Reading a nanobody against a DUF47 family protein, one change at a time

The target is a DUF47 family protein from Nitrososphaerota, and the sequence here may be one domain of it. The binder is a nanobody of 116 residues. Both chains are numbered sequentially from their first residue, so the nanobody numbers are not those of an antibody numbering scheme.

Target: MKKYIIGATDVKIITLGLSIYREALLETARRFLSGYNVSHELKEAIHREVQALEELLSKMSPDSEFVLTSPDKETRSILMSGCRVFSEVFELVKSRLSEKVEKLDSKEIDYLEKRLKDLLESPVLLEA
Starting nanobody: EVQLVESGGGLVQAGGSLGLSCSASGLPLGGLYTGWYRQAPGKQREFVARISNLGVIKYADTVKGRFTISRDNAKNTVYLQMNSLKPEDTAVYYCSSELILRTEYWGQGTLVTVSS

The site is mostly helical. It offers greasy side chains such as Leu42, Ile46 and Val85, and several acids, among them Glu49, Glu74, Glu88 and Glu91. A short loop from Tyr36 to Ser39 lies at one edge. The nanobody meets this surface with its three variable loops, CDR1, CDR2 and CDR3. Both the structures and the verdicts on binding are computed from predicted complexes, not measured, and whether any of these designs really binds is unknown. Each design below changes the parent sequence, meaning the best one so far.

The first design puts lysine in place of Gly26 in CDR1 and serine in place of Glu98 in CDR3. This variant is predicted to bind the target better, and it becomes the parent sequence. The starting nanobody has no pose clear enough to compare. In the new one, Lys26 lightly touches the target's Asn37, Val38, Ser39 and Leu42, while Ser98 makes no lasting contact. Losing a negative charge may help against a surface rich in glutamates, but the two changes can't be separated.

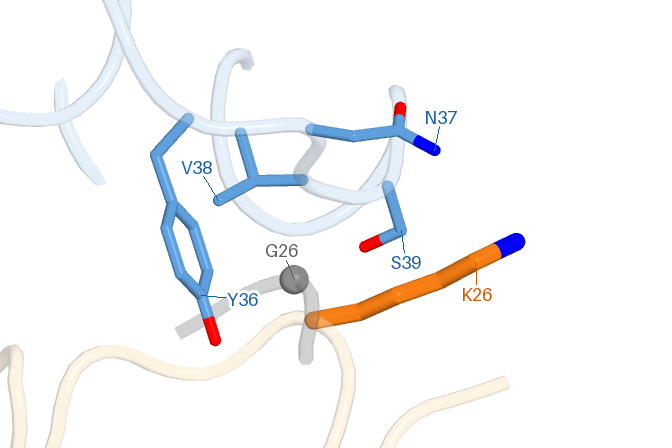
Lysine in place of Gly26 (orange, old residue gray), near the target's Tyr36, Asn37, Val38 and Ser39 (blue). Each close-up shows one of several predicted models, with close polar atoms joined by dashes; only those that persist from model to model count as bonds in the text.

Next come tryptophan in place of Leu99 and aspartate in place of Tyr105, both in CDR3. Applied to this binder, the pair is predicted to be detrimental to binding the target, so the parent stays. There, Leu99 nestles against the target's Thr28, Leu42 and Ile46, and Tyr105 rests on Leu42. The variant's own pose is too uncertain to read. A bulky ring may not fit where leucine did, and aspartate offers little greasy surface to Leu42, but the pair hides which change matters more.

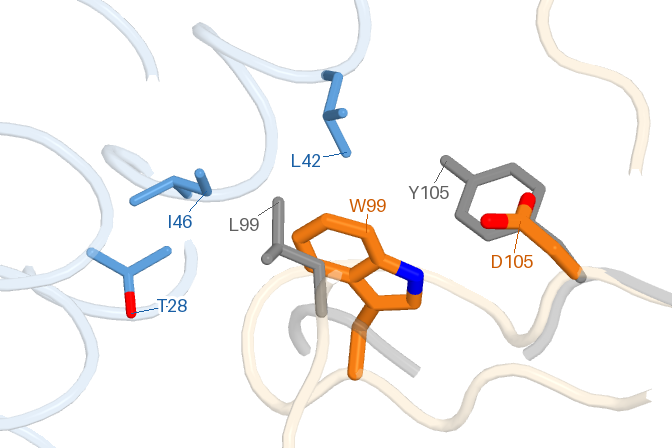
Tryptophan in place of Leu99 and aspartate in place of Tyr105, laid onto the earlier pose, with the target's Thr28, Leu42 and Ile46.

Now methionine in place of Pro28, in CDR1. The binder with this change should bind the target less avidly than the parent sequence, which is kept. Pro28 sits against the target's Phe32, Tyr36 and Val38, a greasy patch. Methionine is greasy too, so polarity is not the issue; its flexible chain may simply be a poorer match than proline's compact, rigid ring. No reliable pose shows where it goes.

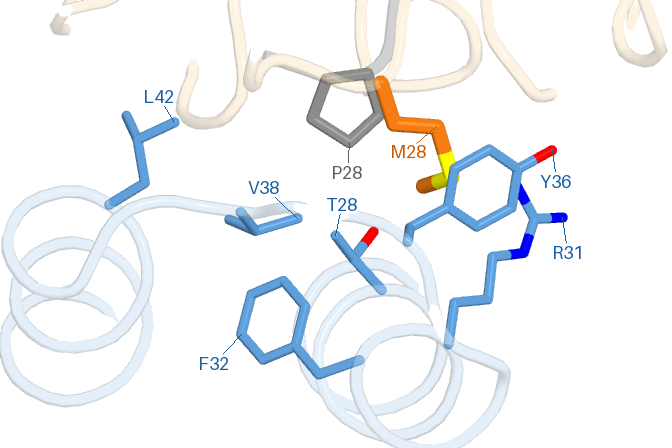
Methionine in place of Pro28, with the target's Thr28, Arg31, Phe32, Tyr36, Val38 and Leu42.

The following design pairs histidine in place of Lys26 with tyrosine in place of Arg102, in CDR3. Predicted binding worsens, and neither change is carried forward. In the parent, Arg102 forms salt bridges with the target's Glu49 and Glu74 and lies along Ser77 and Ile78, whereas Lys26 has only light contacts. Tyrosine has no positive charge to offer the two acids, a likely part of the loss, though the histidine may contribute.

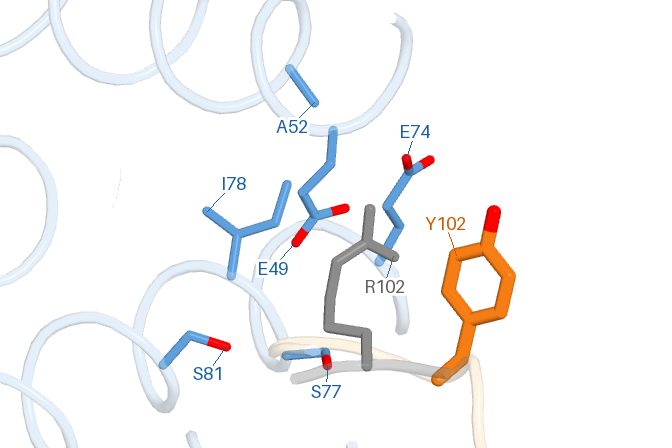
Tyrosine in place of Arg102, laid onto the earlier pose, with the target's Glu49, Ala52, Glu74, Ser77, Ile78 and Ser81.

Leucine in place of Arg102 tests the same position alone. Placed in the parent sequence, it is predicted to shift binding to the target unfavorably, and by a large margin. The parent stands. Leucine could still lie against Ile78, but it cannot pair with Glu49 or Glu74, and that missing charge is the likeliest reason. The variant's pose is not clear enough to confirm it.

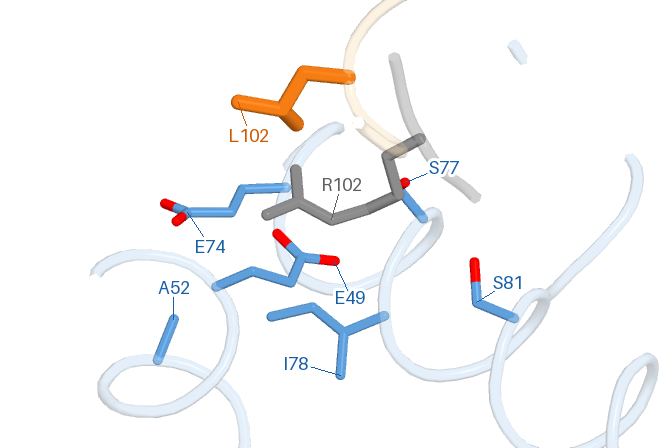
Leucine in place of Arg102, with the target's Glu49, Ala52, Glu74, Ser77, Ile78 and Ser81.

Back in CDR1, this design has lysine in place of Pro28. The variant is predicted to bind the target far worse, and proline is retained. The neighbors are again Phe32, Tyr36 and Val38 of the target. Lysine is long, flexible and charged, so it probably gives up proline's compact shape and also brings a charge to a mostly greasy patch.

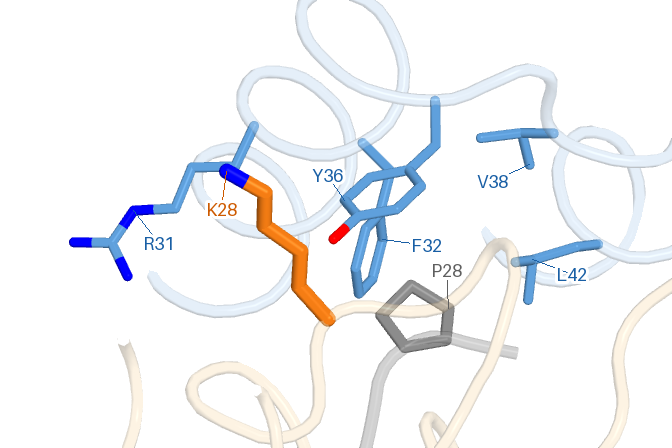
Lysine in place of Pro28, with the target's Arg31, Phe32, Tyr36, Val38 and Leu42.

In CDR2, phenylalanine takes the place of Leu54. Applied to this binder, the change is predicted to be beneficial for binding the target, and it joins the parent sequence. Leu54 makes only slight contact with the target's Val89. Phe54 reaches Ile20, Ala24, Val85 and Val89 together. The larger aromatic ring plausibly covers more of this greasy surface between helices.

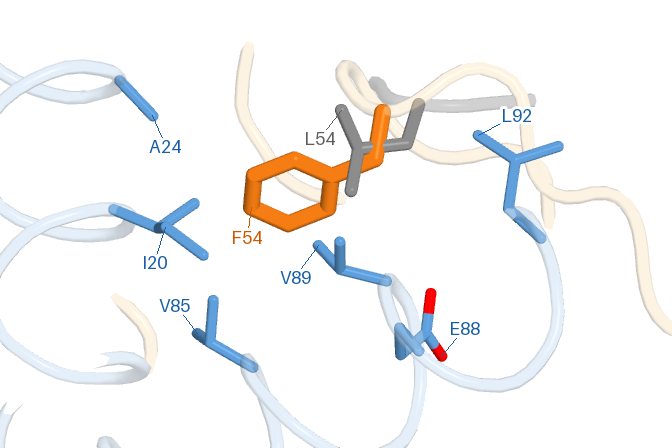
Phenylalanine in place of Leu54, with the target's Ile20, Ala24, Val85, Glu88, Val89 and Leu92.

Also in CDR2, arginine replaces Lys58. The binder with this change should bind the target about as avidly as the parent sequence, so the lysine stays for now. Lys58 only grazes the target's Glu88, while Arg58 forms a salt bridge with it. Both residues are positively charged, and a salt bridge at the rim, open to water, may add little.

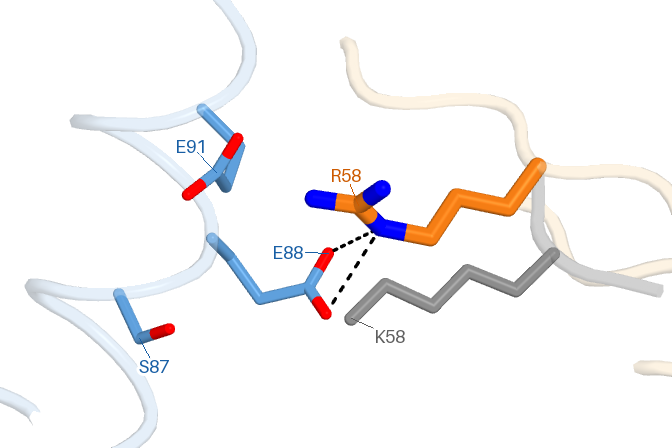
Arginine in place of Lys58, with the target's Ser87, Glu88 and Glu91.

Then proline in place of Tyr33, in CDR1, together with lysine in place of Arg50, in CDR2. Predicted binding worsens, and both are dropped. In the parent, Tyr33 lies against the target's Glu88 and Arg50 forms a salt bridge with it. Neither replacement keeps a lasting contact. The binder shifts, and Ser52 picks up a hydrogen bond to Glu88, which evidently doesn't make up the difference. Proline has no hydroxyl or aromatic ring to offer, but the pair leaves the blame shared.

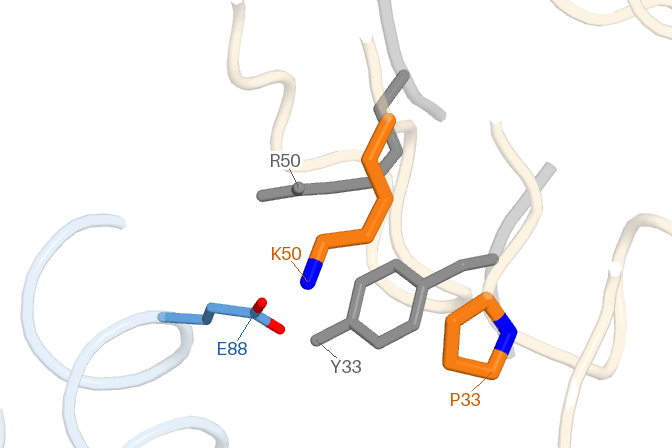
Proline in place of Tyr33 and lysine in place of Arg50, with the target's Glu88.

The next design has tyrosine in place of Leu27, in CDR1, and asparagine in place of Val56, in CDR2. Placed in the parent sequence, the pair is predicted to leave binding to the target where it was, and the parent is unchanged. Tyr27 keeps the contact with the target's Leu42 that Leu27 had. Asn56 adds hydrogen bonds to Glu88, to both its side chain and its backbone, where Val56 only rests against it. Other contacts disappear, including that of Pro28 with Phe32, so gains and losses may cancel.

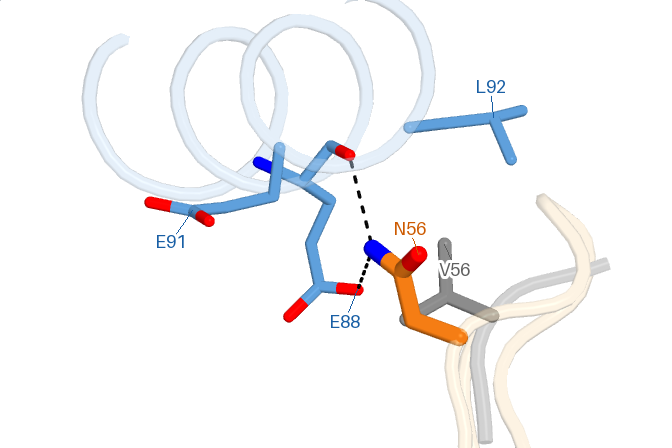
Asparagine in place of Val56, with the target's Glu88, Glu91 and Leu92.

Leucine in place of Asn53, in CDR2, follows. This variant is predicted to bind the target better, and it is carried forward. Yet Leu53 touches the target's Ala24 and Thr28 as lightly as Asn53 did. What changes is the pose: Tyr33 gains a hydrogen bond to Glu88, Pro28 reaches Leu42, and the backbone of Lys26 bonds to that of Ser39. The contacts of residue 53 itself don't explain the gain.

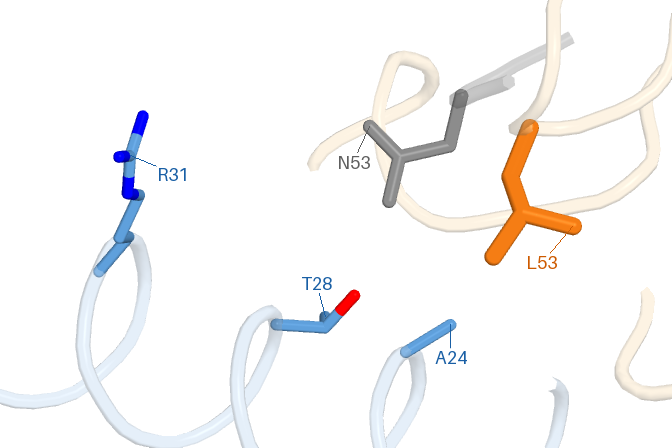
Leucine in place of Asn53, with the target's Ala24, Thr28 and Arg31.

Two CDR1 positions return with glycine in place of Lys26 and valine in place of Pro28. Applied to this binder, the pair is predicted to be strongly detrimental to binding the target, and the parent stays. It loses a lysine side chain lying against the target's Val38 and a proline set among Phe32, Val38 and Leu42. Valine is greasy and small but lacks proline's ring, which may matter here. How much the glycine adds is unknown.

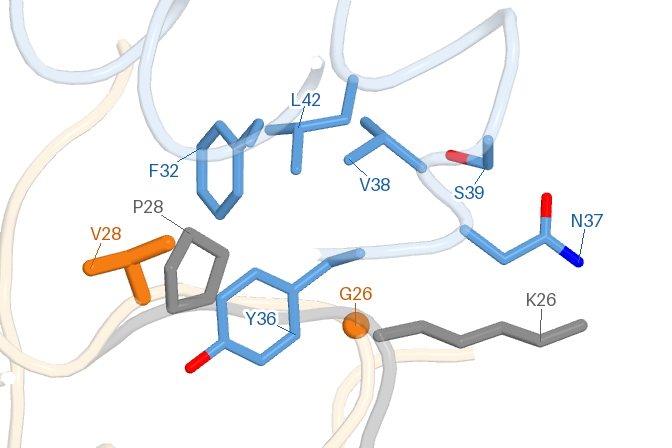
Valine in place of Pro28 and glycine in place of Lys26, with the target's Phe32, Tyr36, Asn37, Val38, Ser39 and Leu42.

In CDR3, valine is tried in place of Leu99. The binder with this change should bind the target less avidly than the parent sequence, so leucine remains. Leu99 fills a space beside the target's Ala45, Ile46 and Glu49; valine, a shorter side chain, keeps only Ile46. The pose shifts, and a regained salt bridge between Arg50 and Glu88 doesn't rescue the prediction.

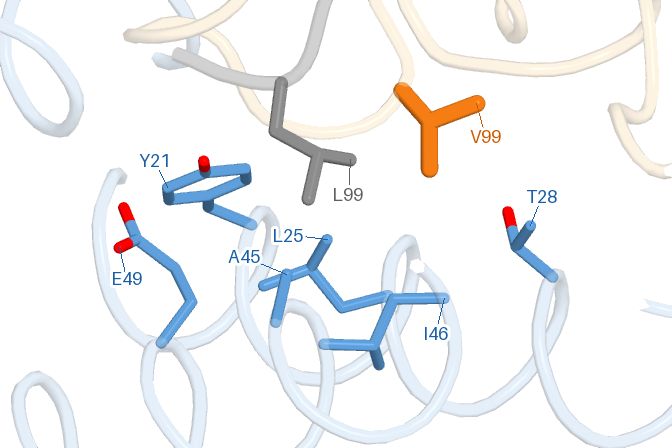
Valine in place of Leu99, with the target's Tyr21, Leu25, Thr28, Ala45, Ile46 and Glu49.

Two positions along, asparagine replaces Leu101. Predicted binding improves, and the parent sequence takes up the change. Leu101 already lies against the target's Glu49, Ser77 and Ile78, with its backbone bonded to Glu49. Asn101 keeps all of that and adds side-chain hydrogen bonds to Glu49, Ser77 and Ser81. A polar side chain likely suits these polar neighbors better than a greasy one.

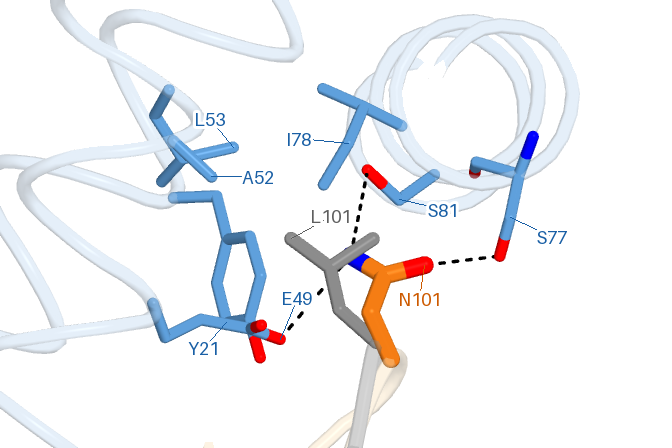
Asparagine in place of Leu101, with the target's Tyr21, Glu49, Ala52, Leu53, Ser77, Ile78 and Ser81.

With Asn101 in place, valine in place of Leu99 is tried again. In this parent sequence it is predicted to shift binding to the target unfavorably, this time by a large margin, and it is set aside. Val99 touches the target's Thr28 and Ile46 but loses Ala45 and Glu49. Elsewhere, Leu27 and Pro28 let go of Leu42. The shorter side chain again seems to fill the space less well.

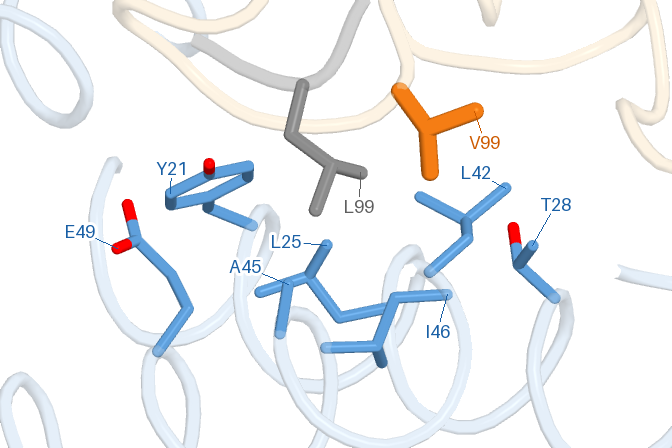
Valine in place of Leu99 in the newer parent sequence, with the target's Tyr21, Leu25, Thr28, Leu42, Ala45, Ile46 and Glu49.

Arginine in place of Lys58 also returns, now with alanine in place of Thr103, in CDR3. This variant is predicted to bind the target better, and both changes are kept. Lys58 has no lasting contact in this parent, while Arg58 forms a salt bridge with the target's Glu91. Ala103 touches Ala45 more lightly than Thr103 did. The new charge pair is a plausible source of the gain, but the alanine's share is unknown.

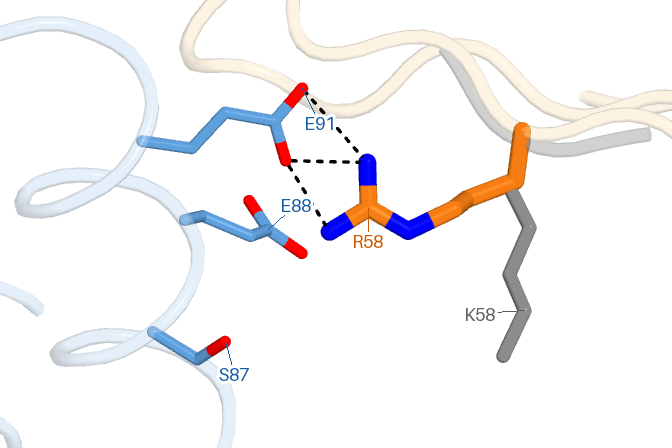
Arginine in place of Lys58, with the target's Ser87, Glu88 and Glu91.

That last design is the best of the series, and it is predicted to bind far better than the starting nanobody. It carries Lys26, Leu53, Phe54, Arg58, Ser98, Asn101 and Ala103.

Best nanobody: EVQLVESGGGLVQAGGSLGLSCSASKLPLGGLYTGWYRQAPGKQREFVARISLFGVIRYADTVKGRFTISRDNAKNTVYLQMNSLKPEDTAVYYCSSSLINRAEYWGQGTLVTVSS

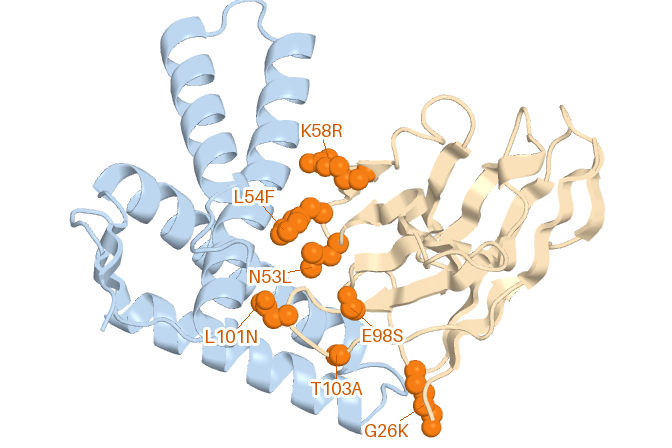
The whole complex, target in pale blue and nanobody in pale orange, with the side chains that differ from the start as orange spheres.

What does this target want from a binder? In CDR3, the predictions favor a positive charge at 102, where arginine pairs with Glu49 and Glu74; leucine alone there costs a great deal. They favor leucine at 99, since valine loses ground twice, and asparagine at 101, among Glu49, Ser77 and Ser81. Tyr105 is best left alone, though its replacement was tried only alongside another.

In CDR1, the predictions favor proline at 28, against Phe32, Tyr36, Val38 and Leu42. Methionine and lysine each do worse alone, and valine does worse alongside glycine at 26. Lysine at 26 appears only in better designs, but never isolated.

In CDR2, they favor a large aromatic side chain at 54, over Ile20, Ala24, Val85 and Val89, and leucine at 53, for reasons the contacts leave open. A positive charge at 58 can reach Glu88 or Glu91, though arginine alone is no better than lysine. Tyr33 and Arg50 look worth keeping near Glu88, with the doubt that they were changed together. Positions 27 and 56 seem more forgiving.

The things to avoid are losing the charge at 102, trading the compact proline at 28 for a flexible or charged chain, and shortening the leucine at 99.